# Side-chain preferences of a minibinder against a Chromatiaceae phosphatase

The target was a protein-tyrosine-phosphatase from Chromatiaceae, possibly one domain of a larger protein. Its binding site consisted mostly of loops, mixed hydrophobic and acidic side chains, and faced helices 3 and 4 of a 73-residue minibinder.

Target sequence: MFDKILILCTANICRSPLAEVAMRKALKDSDRHAQTRSAGINALVGHPADPDAQTIASRHGMDLSDHRAVQVDRDLLHWANLILVMEDAHRAELRSRDPDSSGKVLLLGHWVQSQIPDPYLQGLDMFEQTMTLIQRSVACWIERI

Starting binder sequence: VRAYLRSRRYRRLMRRQRRARRRGRLLLAQGTLILIGHDLREALERAPGERAVYERAKAYIRRLLAEVKAEMQ

Backbone model:
């Protein structure tokens, strides 16, 4: 049973905050009791979500205004029983930093056979495309967990 | 924005991301470039009349991020 889900991107200001709130909403809508957290592999610790990420979340009925970036560490990796990352580079970095966690690290986009591209500084249209891909990916994960 | 681009902080972060790229630490380079982008936005808030300077600096950071991304593939 996957009840402790950790979602990672590089900085924890764009993709992983969006994925965290999307997963949390999807779990609630499915009457599931799982905890969802997000962090960054090289986080902008303490920074809020990117303004464009906040705008896109709001358009989709979600709120990132209280988000503050968190640096991933071994305690957080060991807390999770499922770790979802955006890109193959993230998976490779985690295998190097904490090999013990590598078996539970999967791409968020695994079931749609895609990585989740970084929309940072590419404008609201790119953030929307990224959010759509995140929501599709989350929907697939809900069916499998 | 102009003050930030002349700052010791900007120069240090730029050096850090270049060093990380040369050493193949591409996620570190990416994270450092994202931090610079965040600093630029804050600098614009303090100097809103400097939008043109901000846009040029933002475009440069965007270009560097694209280069780092291409190196990851």
């Amino acid at each position: 049973m996957f009840d402790k889900i950790l979602i990672l991107c590089t900085a924890n200001i764009c993709r992983s905050p969006l994925a965290e709130v999307a997963m949390r909403k999807a779990l609630k809508d499915s009457d599931r009791h799982a905890q969802t957290r997000s962090a960054g592999i090289n986080a902008l610790v303490g920074h809020p979500a990117d303004p464009d990420a906040q705008t896109i979340a709001s358009r989709h009925g979600m709120d990132l205004s209280d988000h503050r970036a968190v640096q991933v560490d071994r305690d957080l990796l060991h807390w999770a029983n499922l770790i979802l990352v955006m890109e193959d580079a993230h998976r490779a970095e985690l295998r190097s930093r904490d090999p013990d966690s590598s078996g539970k690290v999967l791409l968020l986009g695994h079931w749609v056979q895609s990585q989740i591209p970084d929309p940072y500084l590419q404008g609201l249209d790119m953030f929307e495309q990224t959010m759509t891909l995140i929501q599709r990916s989350v929907a697939c994960w809900i069916e499998r967990i | 924005v102009r003050a930030y681009l002349r700052s010791r902080r900007y120069r240090r972060l730029m050096r850090r991301q270049r060093r990380a790229r040369r050493r193949g630490r591409l996620l570190l380079a990416q994270g450092t470039l994202i931090l610079i982008g965040h600093d630029l936005r804050e600098a614009l808030e303090r100097a809103p009349g400097e939008r043109a300077v901000y846009e040029r600096a933002k475009a440069y950071i965007r270009r560097l991020l694209a280069e780092v991304k291409a190196e990851m593939q």

All structures and binding outcomes were computed, not measured. Mutations refer to the binder, and each variant was built on the baseline, the best design up to that point.

## Variant 1

Mutations p.Leu28Phe, p.Ile34Met, p.Leu35Val and p.Gly37Thr altered helix 3, where Ile34 lay against target Ala11, Leu44 and Tyr120, and Leu35 against Leu44. The set was predicted to be a heavy loser for binding. No reliable complex emerged, so contacts could not explain the loss.

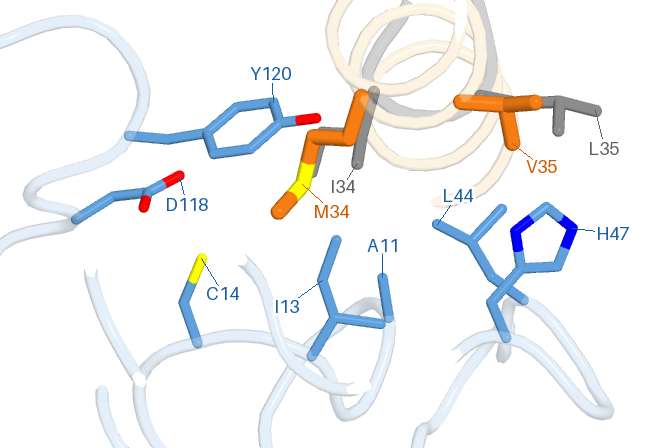
Mutations p.Ile34Met and p.Leu35Val near target Ala11, Leu44 and Tyr120, with old side chains gray, new ones orange and target residues blue. Dashes in these pictures mark polar contacts in a single prediction; the text goes by what most predictions agree on, which may be fewer bonds.

## Variant 2

Mutations p.Leu28Ile, p.Leu35Phe, p.Arg41Lys and p.Arg62Val came next. Arg41 had formed a salt bridge with target Asp50 and touched Pro51, while Arg62 hydrogen-bonded to the backbone of target Leu121. Affinity was expected to decrease. Lys41 kept the salt bridge, but the Pro51 contact and Leu121 hydrogen bond disappeared, plausibly contributing to the decline.

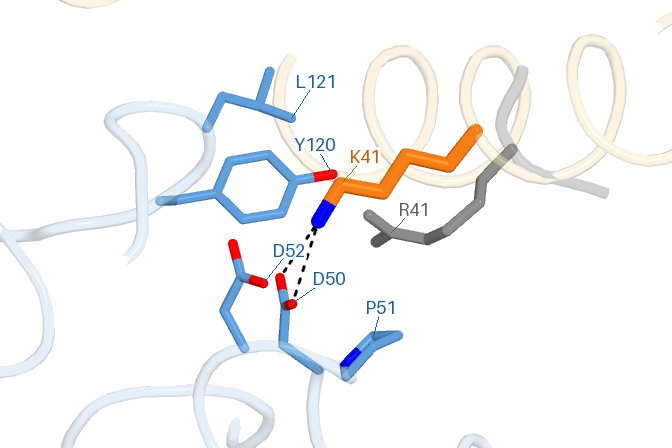
Mutation p.Arg41Lys beside target Asp50, Pro51 and Asp52.

## Variant 3

This variant combined p.Gln30Tyr, p.Ile34Val, p.Gly37Ser and p.Ile61Glu. Gln30 had hydrogen-bonded to target Thr10, and Ile61 had contacted target Leu121. With these in place, modelled binding was far weaker than the baseline's. The binder's placement was uncertain, leaving the cause unresolved.

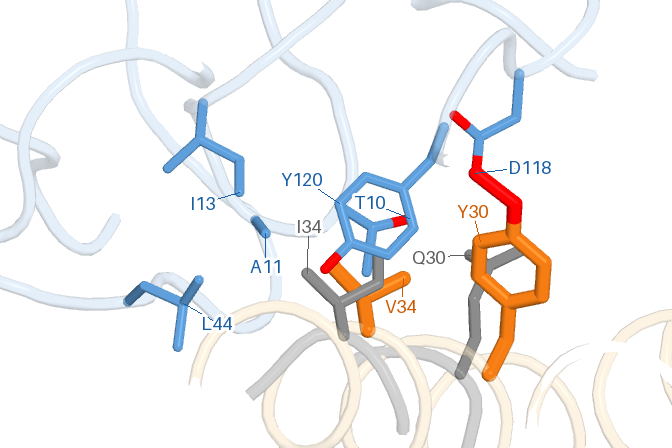
Mutations p.Ile34Val and p.Gln30Tyr near target Thr10, Ala11 and Tyr120.

## Variant 4

Mutations p.Leu27Asn, p.Ile34Phe, p.Gly37Leu and p.Arg62Thr were introduced together. Leu27 had rested on target His90 and Glu93, and Gly37 had grazed target Tyr120. For predicted binding, the combination was severely detrimental. No dependable structure was available to show why.

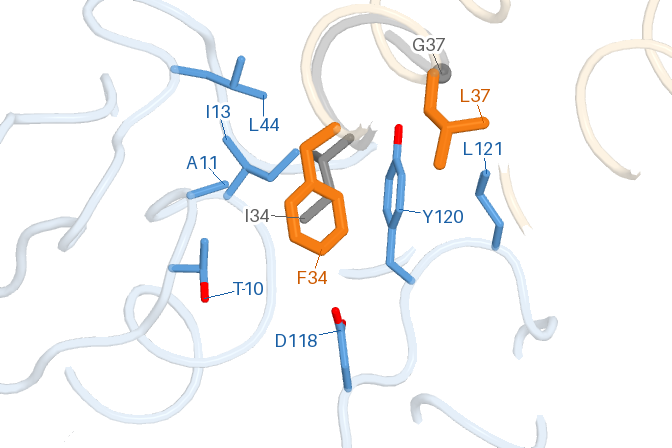
Mutations p.Ile34Phe and p.Gly37Leu near target Leu44 and Tyr120.

## Variant 5

Mutations p.Ile34Lys, p.Gly37Ser, p.Arg41Tyr and p.Ile61Val changed residues facing target Tyr120, Asp50 and Leu121. The set was a predicted loser. Lys34 paired with target Asp118 but approached the like-charged Arg15, while Tyr41 and Val61 made no stable contacts. These costs probably outweighed a new hydrogen bond from Ser37 to target Tyr120.

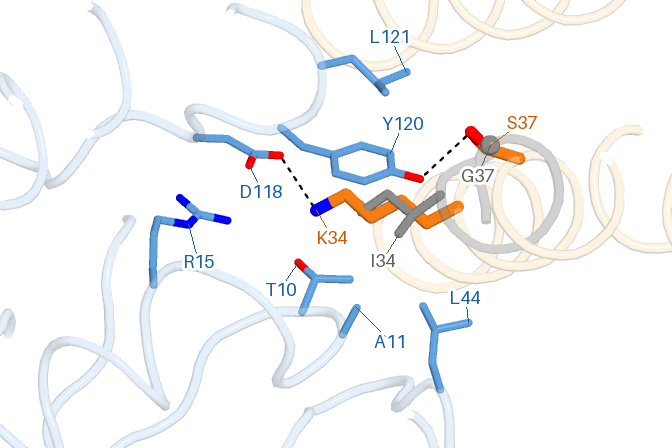
Mutations p.Ile34Lys and p.Gly37Ser near target Arg15, Asp118 and Tyr120.

## Variant 6

Mutations p.Leu27Phe and p.Leu28Phe replaced leucines near target Asn42, while p.Lys58Gln and p.Arg62Asn shortened side chains contacting target Leu121. Affinity was expected to fall sharply. The complex could not be modelled reliably, and no single mutation could be blamed.

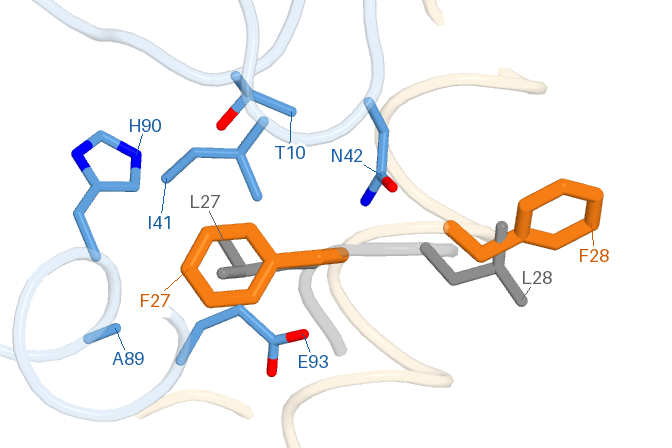
Mutations p.Leu27Phe and p.Leu28Phe near target Asn42, His90 and Glu93.

## Variant 7

This variant carried p.Leu28Ala, p.Ile34Val, p.Ile61Ala and p.Met72Ile. Ile34 and Ile61 had contacted target Tyr120 and Leu121, respectively, whereas Met72 only brushed target Ala89. Computed binding was much weaker than the baseline's. Smaller side chains may have thinned the hydrophobic interface, but no trustworthy pose confirmed this.

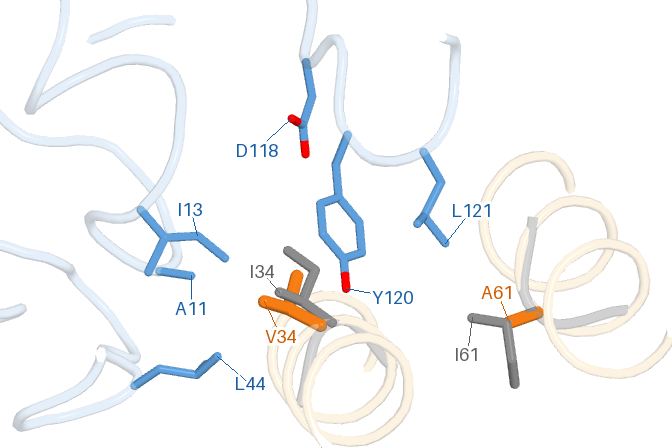
Mutations p.Ile34Val and p.Ile61Ala, overlaid on the earlier design's pose, near target Tyr120 and Leu121.

## Variant 8

The mutations were p.Leu27Ser, p.Ile34Tyr, p.His38Val and p.Leu65Tyr. His38 had leaned on target Leu44 and His47, and Leu65 on target Tyr120. The predicted effect on binding was detrimental. Both tyrosines hydrogen-bonded to target Asp118, but apparently could not offset the packing lost at binder positions 27 and 38.

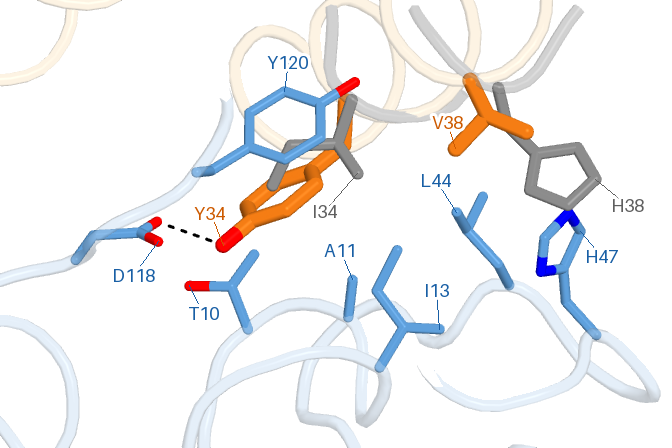
Mutations p.Ile34Tyr and p.His38Val near target His47, Asp118 and Tyr120.

## Variant 9

Mutations p.Tyr10Phe, p.Leu28Arg, p.His38Tyr and p.Leu65Asn followed. Binder Tyr10 had no lasting target contact, and Leu28 had skimmed target Asn42. The model made this variant a loser. Tyr38 contacted target Ile13, Leu44, Asp50 and Tyr120, but Arg28 approached target Arg97 and Asn65 scarcely reached Tyr120. Repulsion and lost packing may have masked any benefit of the larger ring.

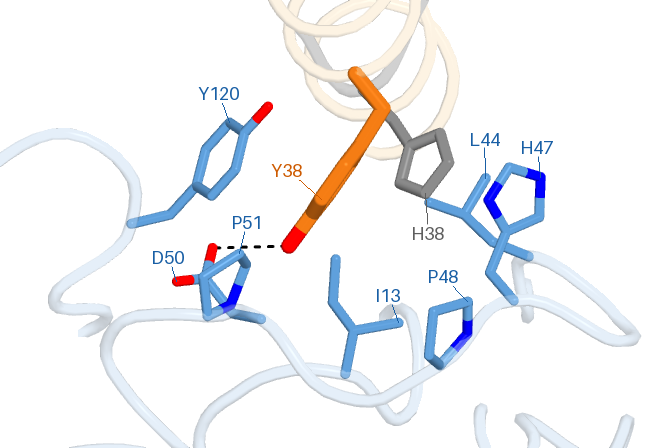
Mutation p.His38Tyr among target Ile13, Leu44, Asp50 and Tyr120.

## Variant 10

Mutations p.Leu27Ile and p.Ile34Gln replaced residues that made backbone hydrogen bonds with target Asn42 and Tyr120, respectively. Affinity was predicted to decrease. Ile27 lost the Asn42 bond, and Gln34 exchanged packing against target Ala11 and Leu44 for a hydrogen bond to Asp118. That polar contact may have been a poor substitute for hydrophobic burial.

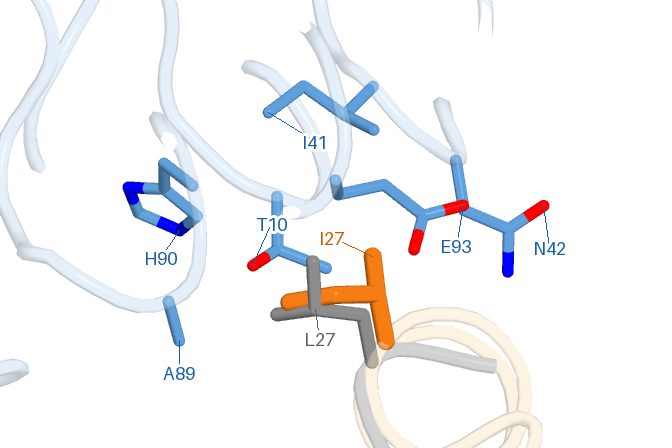
Mutation p.Leu27Ile near target Ile41, Asn42, Ala89 and Glu93.

## Variant 11

Mutations p.Gln30His and p.Gly31Ser replaced the glutamine bonded to target Thr10 and a glycine that hardly reached target Thr10, Asn42 and Leu44. With both in place, predicted binding was far stronger, and this variant became the baseline. His30 hydrogen-bonded to target Thr10 and Asp118, while Ser31 settled against target Asn42. Either the added bond or the filling of space left by glycine could have explained the gain.

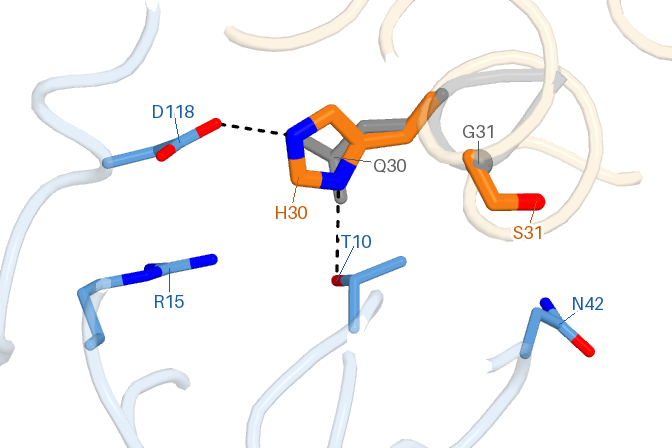
Mutations p.Gln30His and p.Gly31Ser near target Thr10, Asn42 and Asp118.

## Variant 12

Mutations p.Leu27Phe and p.Met72Leu changed two residues then touching target Ala89, with Leu27 also meeting His90 and Glu93. The pair was beneficial for modelled binding and was carried forward. Phe27 additionally reached target Thr10 and Ile41, while Leu72 kept the Ala89 contact. Binder Ser31 gained a hydrogen bond to the target Asn42 backbone, and binder Lys69 a salt bridge with target Asp118. The ring probably filled this region better, suggesting that its companion mutations or different background had mattered in variant 6.

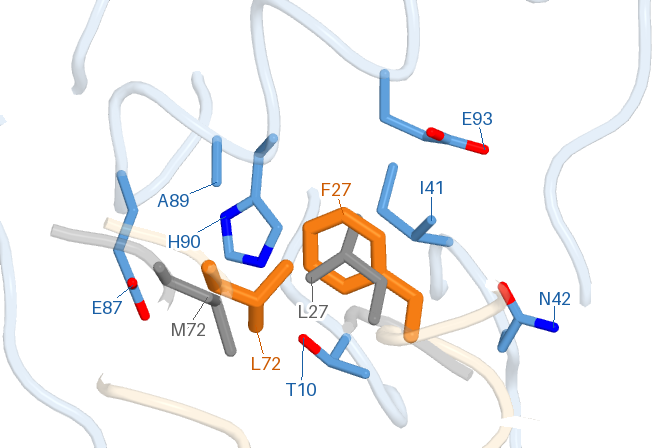
Mutations p.Leu27Phe and p.Met72Leu near target Thr10, Ile41 and Ala89.

## Variant 13

Mutations p.Arg62Tyr and p.Leu72Val altered contacts with target Leu121 and Ala89, respectively. The pair was a predicted loser. Tyr62 added contact with target Gln122, but Val72 nearly lost Ala89, perhaps because valine was too short.

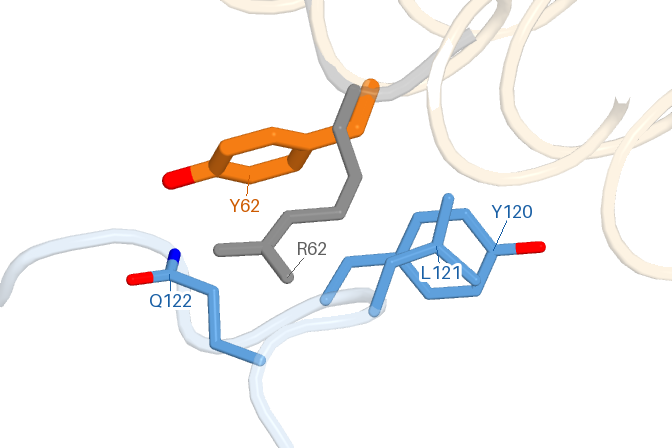
Mutation p.Arg62Tyr beside target Leu121 and Gln122.

## Variant 14

Mutations p.His30Gln and p.Ser31Ala replaced residues hydrogen-bonded to target Thr10, Asp118 and Asn42. Affinity was expected to stay about the same, and the baseline was retained. Gln30 still bonded to Thr10 and Ala31 still touched Asn42, although the bonds to Asp118 and Asn42 vanished. This suggested that occupying position 31 mattered more than those polar links.

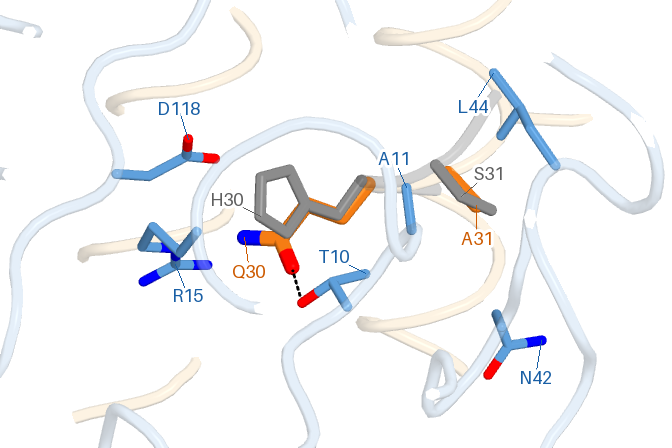
Mutations p.Ser31Ala and p.His30Gln near target Thr10, Asn42 and Asp118.

## Variant 15

Mutations p.Phe27Leu and p.Leu72Pro replaced two residues resting against target Ala89. With them, computed binding was far weaker than the baseline's. Leu27 no longer reached target Thr10 or Ile41, and Pro72 had no persistent contact. Lost packing likely contributed, and proline may also have disturbed the end of helix 4.

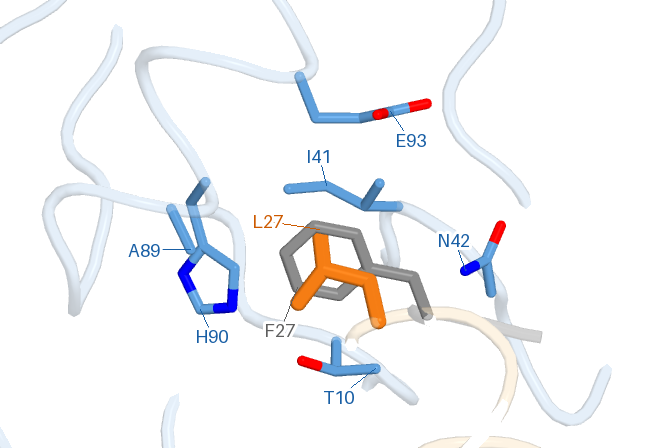
Mutation p.Phe27Leu near target Thr10, Ile41 and His90.

## Variant 16

Mutations p.Arg41Tyr and p.Arg62Pro removed one arginine then paired with target Asp50 and Asp52 and another touching target Leu121. For predicted binding, this was detrimental. Tyr41 retained contact with target Pro51 but could not form salt bridges, a likely cost. Pro62 still met Leu121, though it may have strained its helix.

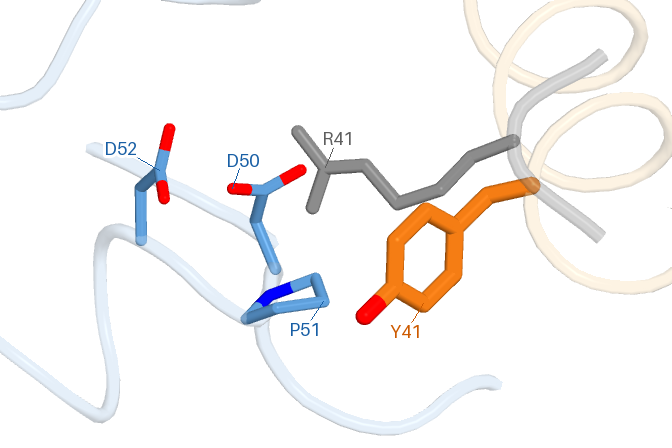
Mutation p.Arg41Tyr beside target Asp50, Pro51 and Asp52.

## Variant 17

Mutations p.Leu35Ile and p.Arg41Gln changed the partners of target Leu44 and the Asp50–Asp52 patch. The pair was a heavy loser in the prediction. Ile35 maintained the Leu44 contact, whereas uncharged Gln41 only grazed Asp50, pointing to lost charge pairing as the probable cause.

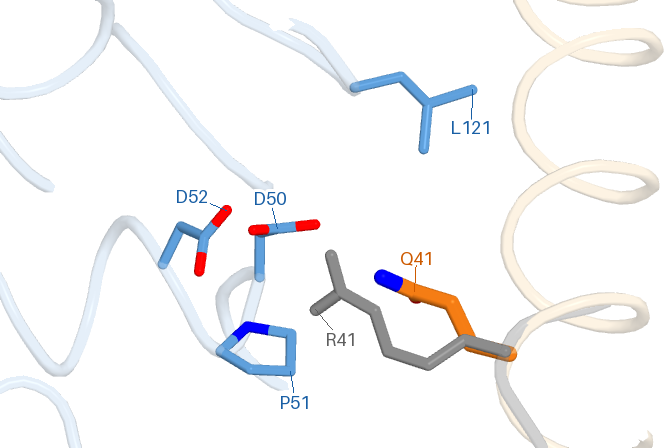
Mutation p.Arg41Gln beside target Asp50 and Asp52.

## Variant 18

Mutations p.His30Met, p.Ser31Ala, p.Lys58Arg and p.Leu72Glu affected residues contacting target Thr10, Asn42, Leu121 and Ala89, respectively. Affinity was expected to drop. Met30 lost the histidine's hydrogen bonds, and Glu72 sat near the likewise negative target Glu87. Both plausibly outweighed the new bond from Arg58 to the Leu121 backbone.

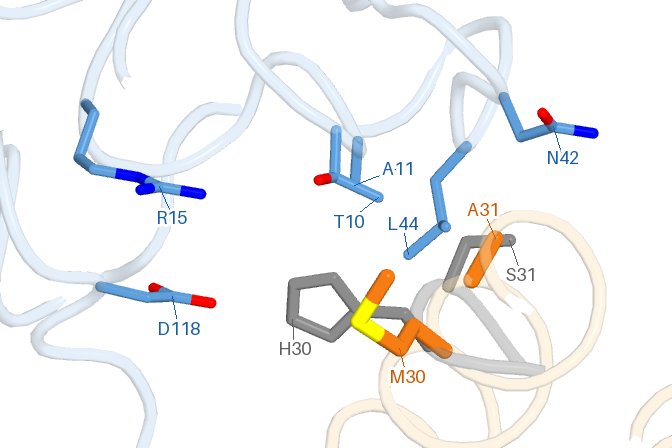
Mutations p.Ser31Ala and p.His30Met near target Thr10, Asn42 and Asp118.

## Variant 19

Mutations p.His30Gln, p.Leu35Ala, p.His38Trp and p.Lys69Gln replaced residues engaging target Thr10, Leu44, His47 and Asp118, respectively. With these in place, predicted binding was stronger, and the variant became the baseline. Trp38 spread across target Ile13 and His47 through Pro51, keeping the backbone hydrogen bond to Tyr120. Gln69 hydrogen-bonded to target Glu87, while Gln30 and Ala35 preserved the Thr10 and Leu44 contacts. The broad indole ring offered a plausible explanation, although no variant isolated it.

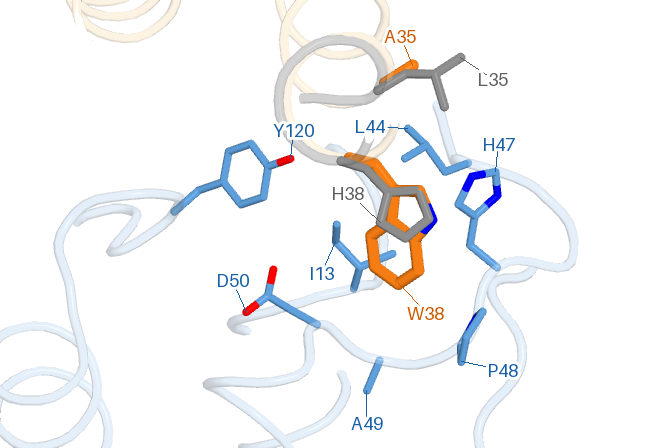
Mutations p.His38Trp and p.Leu35Ala near target Ile13, Leu44, His47 and Asp50.

## What the predictions favored

Variant 19 was the best design overall, with predicted binding far stronger than at the start. It carried p.Leu27Phe, p.Gly31Ser, p.Leu35Ala, p.His38Trp, p.Lys69Gln and p.Met72Leu.

Final binder sequence: VRAYLRSRRYRRLMRRQRRARRRGRLFLAQSTLIAIGWDLREALERAPGERAVYERAKAYIRRLLAEVQAELQ

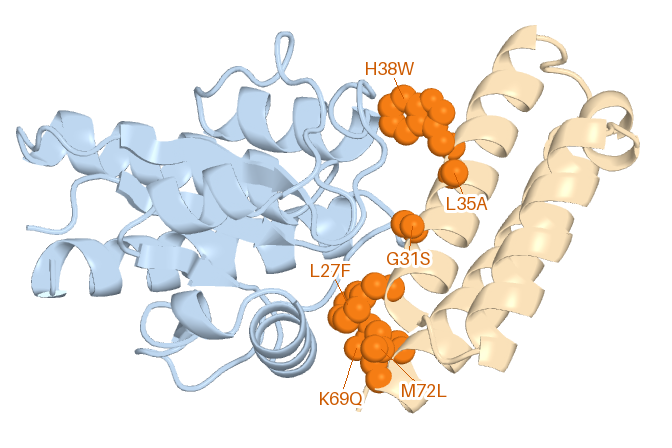
The whole final complex, with the target pale blue, the binder pale orange and side chains differing from the start as orange spheres.

The predictions favored an interface carried by binder helix 3, with aromatic rings at position 27, against target Ile41 and His90, and at position 38, along the target His47 loop. Between them, they favored glutamine or histidine at 30 to bond with target Thr10, serine or alanine at 31, and isoleucine at 34. Arginine at 41 best matched the acidic patch around target Asp50. Helix 4 supported these contacts through Lys58 and Arg62 on target Leu121, Leu65 on target Tyr120, and Leu72 on target Ala89.

The predictions disfavored removing the charge at position 41, putting proline in helix 4, and placing like charges near target Arg15, Arg97 or Glu87. Every variant replacing binder Ile34 or Gly37 also fared worse, although these mutations, like all the others, were never tested alone.